Walking Through Edits to a Minibinder Against a Panacea-Domain Protein

A tryptophan is the most distinctive residue of this site. It sits in a loop of the target, an antitoxin SocA-like Panacea domain-containing protein from Mycoplasmopsis pullorum, and is followed directly by proline, phenylalanine and proline. The binder is a small helical protein of 94 residues. Every structure and every outcome described here was computed; none was measured in a laboratory.

Target sequence: MMTLREVSYSFQDLSIKLYDTKITLKKLSYLTYFYVKSYVLDYDLWPFPVAMKMNVDDFVITKLKSFYGLDNARRFKIKDPIEMKRVYSIFEEYGLWTEEALLEEIRREPWYTKISHLKSTNGLYYHVSKFDIKNALESQSTPEEIVPLYFIDDDEYTY
Starting binder sequence: SLVKYQFNLDESEFRRLKDKVIASGDLDDIKEYAVVLLIKGLENIEGGDFDFDFDNVDYDDFLDEYFDFDEDDLDEDYTLEELFDILFDFAFNN

Here is the predicted structure of the unmutated complex.
Amino acid sequence: MMTLREVSYSFQDLSIKLYDTKITLKKLSYLTYFYVKSYVLDYDLWPFPVAMKMNVDDFVITKLKSFYGLDNARRFKIKDPIEMKRVYSIFEEYGLWTEEALLEEIRREPWYTKISHLKSTNGLYYHVSKFDIKNALESQSTPEEIVPLYFIDDDEYTY
Amino acid sequence: SLVKYQFNLDESEFRRLKDKVIASGDLDDIKEYAVVLLIKGLENIEGGDFDFDFDNVDYDDFLDEYFDFDEDDLDEDYTLEELFDILFDFAFNN
């Protein structure tokens, strides 16, 4: 496995090595989202402890700011070749996209409808869950999608 | 220690332990609680046969390696409650 720090440093290293370009904190957050999404779709697991949150203005990964811009923070040499292939795959697809294009792509996620239907609230964030990534189709507001929930007798949503 | 050897607690018992750990203000209990949660989440990735020896682990090195924890960051970027929520989600919602 790779940690949040190792994934984010790997994206930065790739950008510098291939394009002589330093990635901003925002772009790094967006690339890391697509890494986490890819992992969750494959394994139904978080790849590492992560908090991802969004409002109508931006998308943020909470701990990423804490080590962004450290010049010598590349001390970890542990590389998982399977997860490095995932990093490469995400960077090959998204690595040259602009920040704006990446943010718009995140806004196309099915779970974003939970935010886009709510009034904008300054300084408040929607916390993206693993369920949102894997099973967010139920966030669509279609009145025909009722029958299975009535027959299950589920408790109220809490979390 | 409030937390040592508490690996078999269920989710609700760990939630109650969280409140005691925060109320204690004891940094060793805080780190140990974080390590236990982190290990529980890692067991899901490693296939559930994760054998960890608490007597021989450096909690600071483990938390730095797997979570990038630095207690100096607590007052700047996030709270202890936020950190425990991240780790709790990793341990029990994974």
């Amino acid at each position: 496995m790779m940690t949040l720090r190792e994934v984010s440093y790997s994206f930065q290293d790739l950008s510098i090595k291939l394009y002589d370009t330093k990635i901003t904190l925002k772009k790094l957050s967006y690339l890391t989202y697509f890494y986490v999404k890819s992992y969750v779709l494959d394994y139904d697991l978080w790849p590492f402890p992560v908090a991802m949150k969004m409002n109508v203005d931006d998308f943020v990964i909470t701990k990423l700011k804490s080590f962004y811009g450290l010049d010598n923070a590349r001390r970890f040499k542990i590389k998982d070749p399977i997860e490095m292939k995932r990093v490469y795959s995400i960077f090959e697809e998204y690595g040259l996209w602009t920040e704006e294009a990446l943010l718009e792509e995140i806004r196309r996620e099915p779970w974003y409808t939970k935010i886009s239907h709510l009034k904008s609230t300054n300084g408040l964030y929607y916390h993206v869950s693993k369920f949102d990534i894997k099973n967010a189709l139920e966030s669509q507001s279609t009145p025909e999608e009722i029958v299975p929930l009535y027959f299950i007798d589920d408790d109220e949503y809490t979390y | 220690s409030l937390v040592k050897y508490q690996f078999n607690l269920d989710e609700s018992e760990f939630r109650r332990l969280k409140d005691k750990v925060i109320a204690s203000g004891d940094l060793d209990d805080i780190k140990e609680y974080a390590v236990v949660l982190l290990i529980k989440g890692l067991e899901n990735i490693e296939g559930g046969d994760f054998d960890f020896d608490f007597d021989n682990v450096d909690y600071d090195d483990f938390l730095d390696e797997y979570f990038d924890f630095d207690e100096d960051d607590l007052d700047e970027d996030y709270t202890l409650e936020e950190l425990f929520d991240i780790l709790f989600d990793f341990a029990f919602n994974n």

The tryptophan is the target's W46, and the stretch from L45 to A51 gives the binder a largely greasy surface. In the starting model, the binder's F90, on helix 4, lay against W46, F48 and P49. I86 and L87 on the same helix, L38 on helix 2 and F67 on helix 3 also met P49. The binder's L42, I45 and Y66 covered the target's M1. Around this greasy patch the target is rich in positive charge, and the binder answered with acids: D64 and D68 both formed salt bridges with the target's R5. Each trial below changed the parent, meaning the best design so far, and an edit was carried forward only if the result was predicted to be better.

Trial 1. The edit was V36A, on helix 2 of the binder. V36A was expected to improve binding, by a plain margin, so it was carried forward. Neither the valine nor the alanine had a steady contact with the target. Elsewhere, the model lost a hydrogen bond from D89 to W46, one from the backbone of N93 to K130, and the packing of N94 against L45. The contacts therefore do not explain the gain.

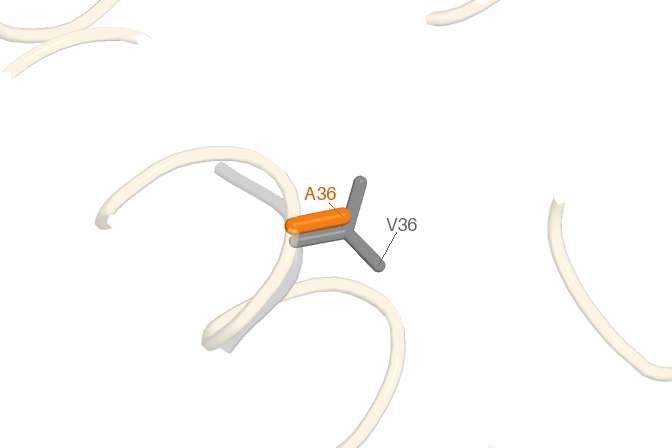
Close-up of V36A, with the old side chain in gray and the new one in orange; no target residue (these are drawn in blue) is close enough to appear. In every panel, a dashed line is a polar contact in that particular model; some don't hold up in repeat predictions, and the text doesn't count them.

Trial 2. Two edits were made together, E65M on helix 3 and F90Y on helix 4. The predicted outcome of E65M with F90Y for engagement of the target was a large loss, and the parent stayed as it was. In the parent, E65 only grazed the target's T3, while F90 packed against W46, F48 and P49. The double variant gave no dependable model of the complex, so its new contacts cannot be read. One edit removed a negative charge and the other added a hydroxyl to a ring in a greasy setting; the trial cannot say which mattered.

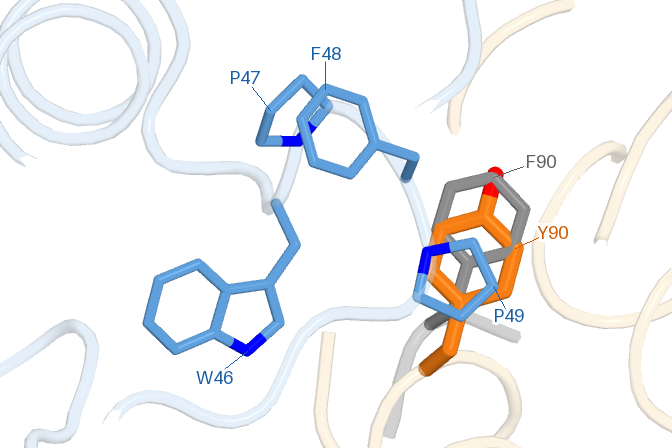
Close-up of F90Y beside the target's W46, P47, F48 and P49.

Trial 3. The edits were E46D, on helix 2, and F69N, in a loop. It seems from the predictions that the E46D and F69N variant binds the target far less strongly than the parent, which was kept. E46 had been lightly in touch with M1, and F69 with K63. Once again the modelled complex could not be trusted. E46D kept the charge but shortened the side chain, whereas F69N replaced an aromatic ring with a small polar group. The second is the more drastic change, but the pair was never separated.

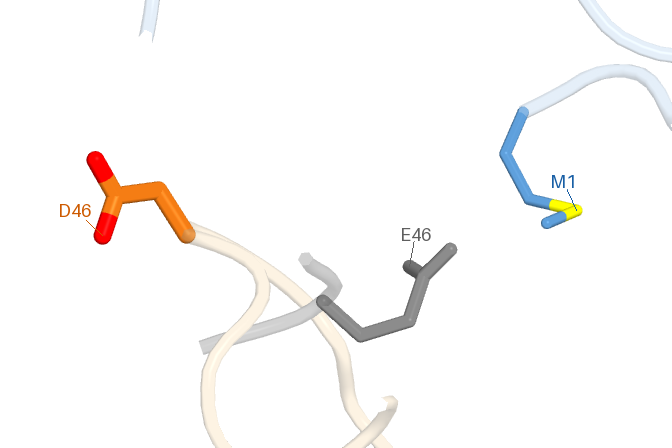
Close-up of E46D beside the target's M1, with the variant laid onto the earlier design's pose.

Trial 4. The edit was Q6M, in a loop near the start of the binder. With Q6M in place, the binder was predicted to underperform the parent, plainly though not drastically, and the edit was dropped. Residue 6 had no steady contact with the target before or after. The model even regained the hydrogen bond between D89 and W46, so the contacts offer no reason for the decline.

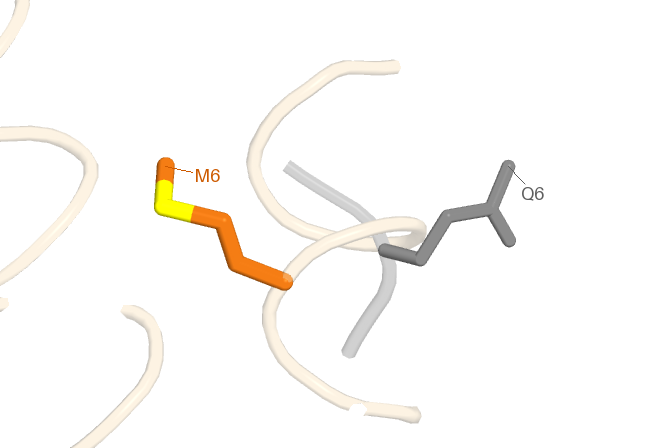
Close-up of Q6M, with the old binder laid onto the new pose; no target residue is close enough to be drawn.

Trial 5. Two phenylalanines were replaced at once, by F67V on helix 3 and F90R on helix 4. Introduce F67V and F90R and what you get, by prediction, is a steep decline in binding; the parent was unchanged. F67 had packed against P49 and K63, and its backbone had hydrogen-bonded to K63. F90 had covered W46, F48 and P49. No reliable pose survived the double change. Both edits removed an aromatic ring, and F90R also put a positive charge among greasy residues, which probably suits that spot poorly. How much each edit cost is unknown.

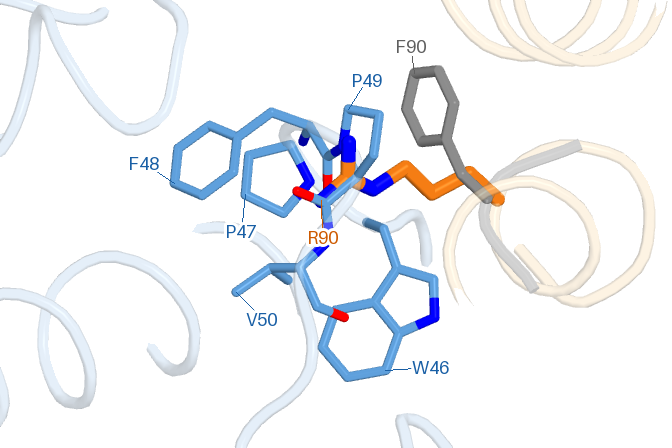
Close-up of F90R beside the target's W46, P47, F48, P49 and V50, with the variant laid onto the earlier design's pose.

Trial 6. The edits were E46Q on helix 2 and F90A on helix 4. Together, E46Q and F90A were expected to weaken binding greatly, and neither was kept. E46 had lightly met M1, and F90 had packed against W46, F48 and P49. The model of the variant was not dependable. Alanine is far too small to replace the ring's coverage, which is a likely contributor, but E46Q also removed a negative charge, so the loss cannot be assigned to one edit.

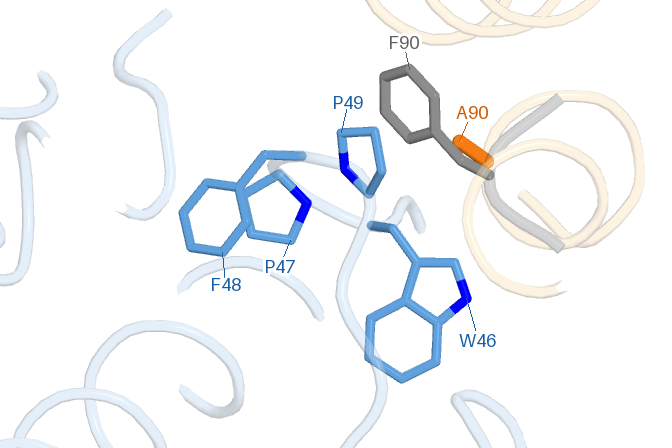
Close-up of F90A beside the target's W46, P47, F48 and P49, with the variant laid onto the earlier design's pose.

Trial 7. The edits were L38I on helix 2 and D64N on helix 3. The predicted outcome of L38I with D64N for engagement of the target was a large loss, so the parent remained. L38 had packed against P49, and I38 did not. D64 had been at the edge of R5, and N64 had no steady contact. Gains at the far end of the binder, where N93 and N94 met L45, W46 and K130, did not make up for this. Losing a negative charge near R5 may have hurt, as may losing the leucine's grip on P49; the trial does not separate them.

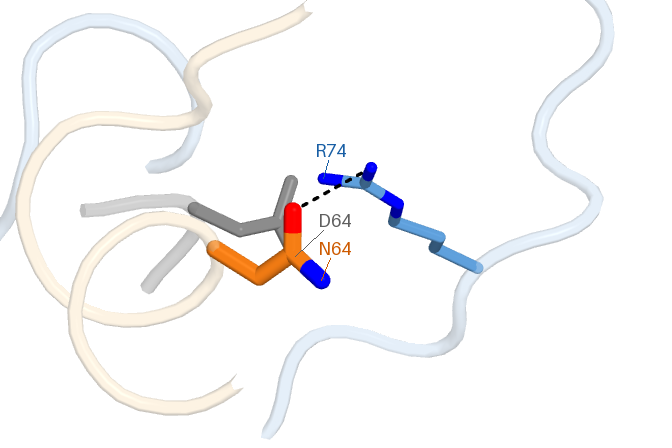
Close-up of D64N, with the target's R74 drawn.

Trial 8. The edits were R16E, on helix 1, and F90Y, on helix 4. It seems from the predictions that the R16E and F90Y variant binds the target less strongly than the parent, by a plain margin, and the parent was retained. Residue 16 had no steady contact in either form. This time Y90 was modelled clearly, and it packed against W46, F48 and P49 just as F90 had. D89 and N94 even gained contacts with L45 and W46. The listed contacts do not account for the result, though they show that tyrosine can occupy this position.

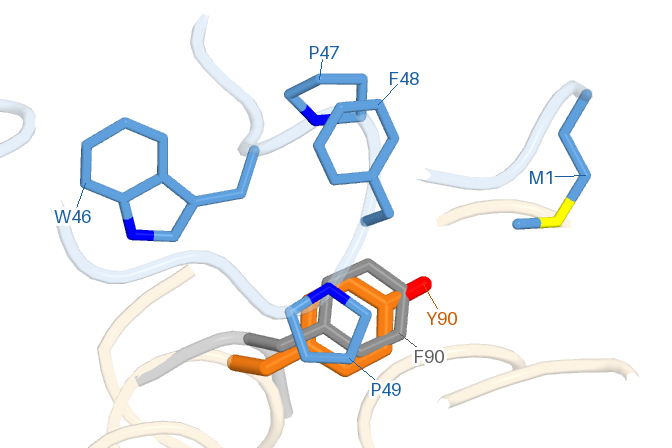
Close-up of F90Y beside the target's M1, W46, P47, F48 and P49.

Trial 9. The edits were D77F, in a loop, and I86L, on helix 4. With D77F and I86L in place, the binder was predicted to outperform the parent plainly, and both were carried forward. D77 had hydrogen-bonded to S66; F77 instead packed against T62, K65 and S66. I86 had touched P49, V50, A51 and T62, while L86 kept only P49. D73 gained a salt bridge with K63, and F67 lost its packing on that same lysine. The broader contact of F77 is a plausible source of the gain, but the two edits arrived together.

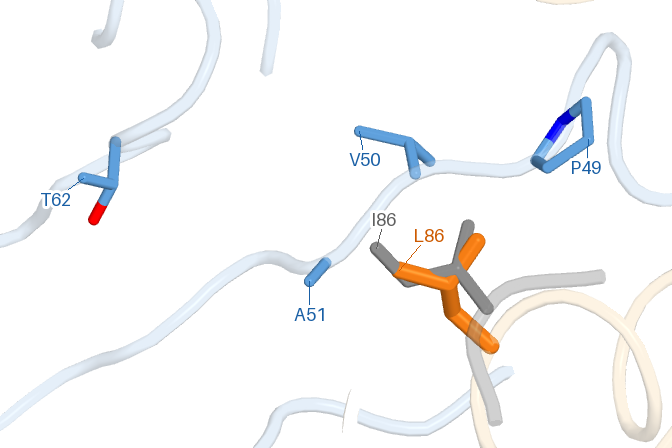
Close-up of I86L beside the target's P49, V50, A51 and T62.

Trial 10. The edit was L86F, on helix 4. Introduce L86F and what you get, by prediction, is a severe decline in binding, so L86 stayed. The leucine had packed against P49; with phenylalanine the model lost any trustworthy pose. As this was a single edit, the loss belongs to it. The likely reason is size: the ring is probably too bulky for the space beside P49.

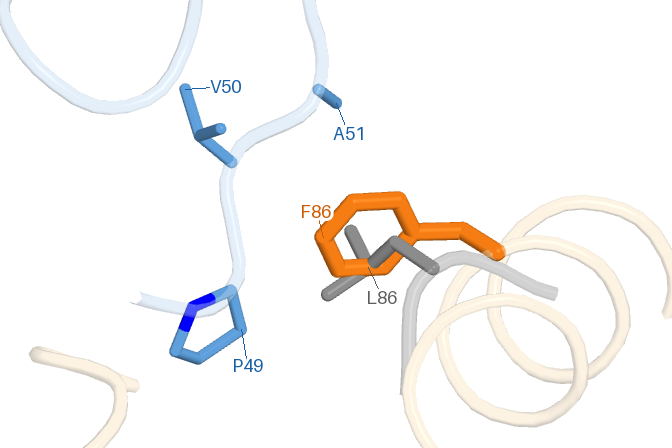
Close-up of L86F beside the target's P49, V50 and A51.

Trial 11. The edits were I39A and L42I, both on helix 2. I39A with L42I was expected to improve binding, plainly, and the pair was carried forward. Residue 39 had no steady target contact in either form, and I42 still packed against M1 as L42 had. The side chain of E46 gained a hydrogen bond to the backbone of M1, while N93 lost its contacts with D44 and K130. The new bond may have helped, but neither edit can be credited alone.

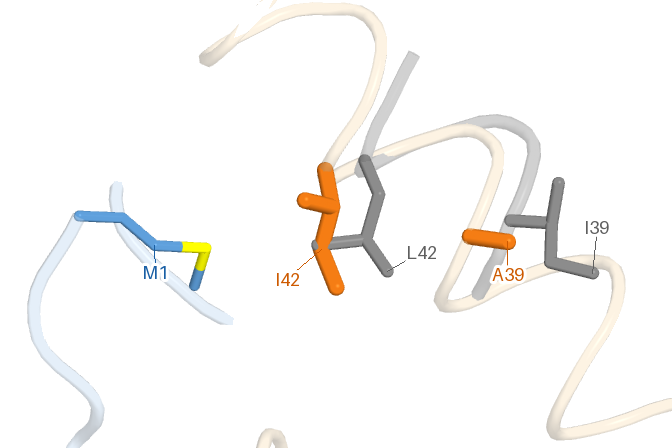
Close-up of L42I and I39A, with the target's M1 drawn.

Trial 12. The edit was F69Y, in the loop after helix 3. The predicted outcome of F69Y for engagement of the target was a loss of plain size, and the parent kept F69. Both side chains only skirted K63. L86 gained contact with A51 and F90 with M1, so the contacts give no reason for the loss.

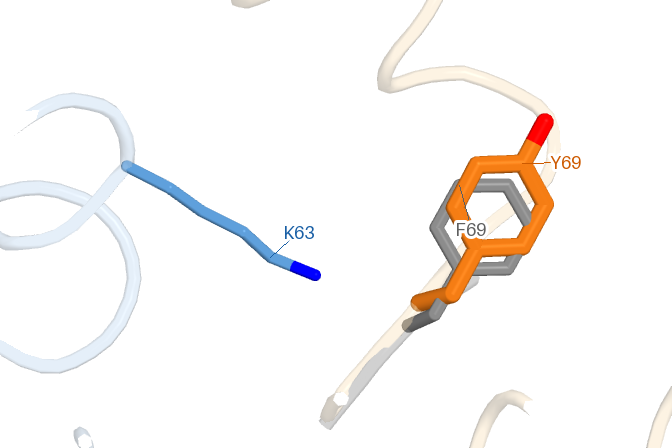
Close-up of F69Y beside the target's K63.

Trial 13. The edits were D29F on helix 2 and D89K on helix 4. It seems from the predictions that the D29F and D89K variant binds the target less strongly than the parent, again plainly, and it was set aside. Residue 29 had no steady contact before or after. D89 had sat at the edge of W46, and K89 did not hold even that, while the whole pose shifted. Reversing the charge at residue 89 may have contributed, but D29F came with it.

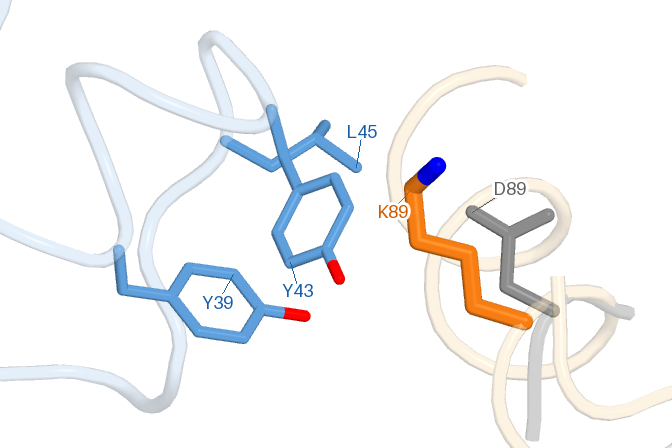
Close-up of D89K beside the target's Y39, Y43 and L45, with the old binder laid onto the new pose.

Trial 14. The edits were E43K on helix 2 and L86I on helix 4. With E43K and L86I in place, the binder was predicted to roughly match the parent, and the parent was kept. Residue 43 had no steady contact in either form. I86 touched P49, V50 and A51 where L86 had touched P49 alone, yet this wider contact brought no predicted gain for the pair.

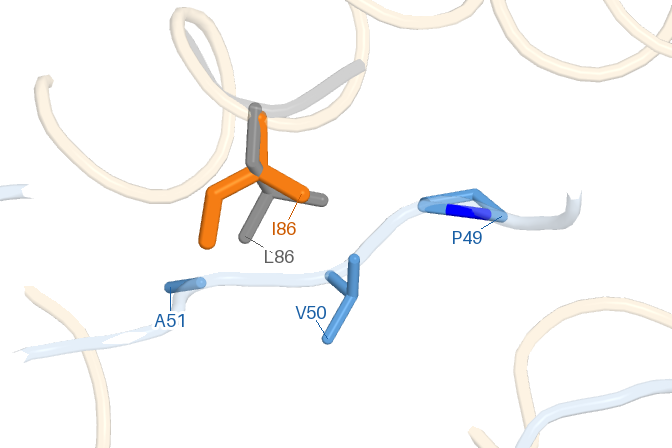
Close-up of L86I beside the target's P49, V50 and A51.

Trial 15. The edit was D89L, on helix 4. Introduce D89L and what you get, by prediction, is a plain decline in binding, so D89 stayed. Leucine remained at the edge of W46, much as the aspartate had, and the side chain of N93 gained a hydrogen bond to the backbone of W46. Like D89K, this edit removed a negative charge, which suggests that an acid is useful here, though the contacts do not show how.

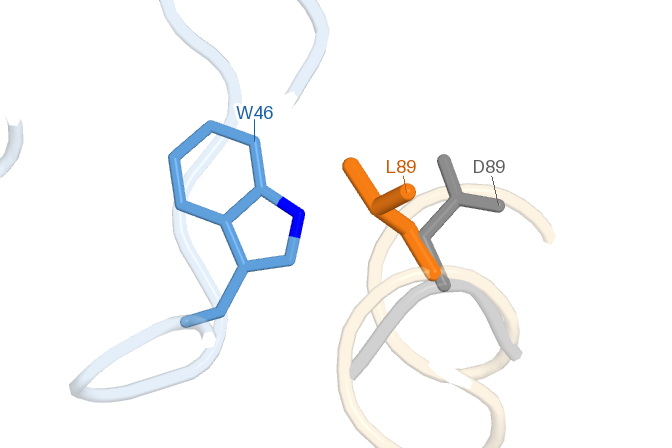
Close-up of D89L beside the target's W46.

The best design overall was therefore the one from trial 11, carrying V36A, I39A, L42I, D77F and I86L. It was predicted to bind far better than the starting design.

Final binder sequence: SLVKYQFNLDESEFRRLKDKVIASGDLDDIKEYAVALLAKGIENIEGGDFDFDFDNVDYDDFLDEYFDFDEDDLDEFYTLEELFDLLFDFAFNN

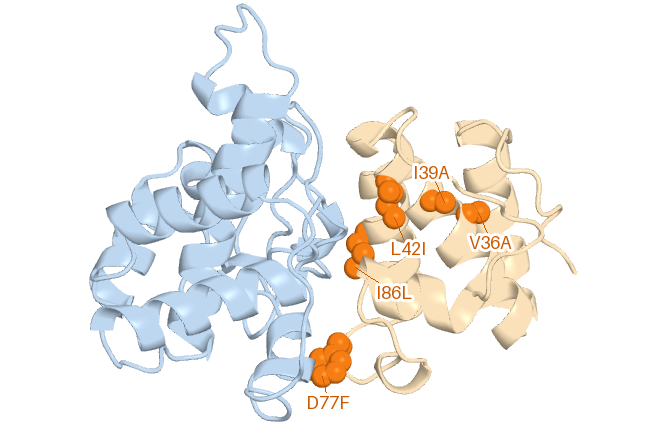
The whole final complex, with the target in pale blue, the binder in pale orange and the side chains that differ from the start as orange spheres.

What does this target want from a binder? The predictions favor a greasy face for the loop from W46 to P49, with an aromatic ring at binder residue 90. Arginine and alanine there both came with large losses, though always beside a second edit, and tyrosine kept the contacts without any predicted gain. Residue 86 wants a branched aliphatic side chain: leucine and isoleucine both appear workable, while phenylalanine was clearly disfavored. Leucine at 38 and phenylalanine at 67 also cover P49 and are best left alone, although their replacements were tested only in pairs. The target's M1 accepts isoleucine at 42 and 45.

Around that core, the target's positive charges call for acids. In the final model D68 pairs with R5, D73 with K63 and E65 with K79, so neutralizing such positions looks risky. E46 hydrogen-bonds to the backbone of M1, but it also lies near the target's D80, a like charge that may cost something. An acid at 89 is favored over leucine, and probably over lysine. At 77, phenylalanine against T62, K65 and S66 looks better than aspartate, with the doubt that it was tested alongside I86L. Finally, residues 6, 36 and 69 show that edits with little or no target contact can still shift the prediction, so a position away from the interface should not be assumed neutral.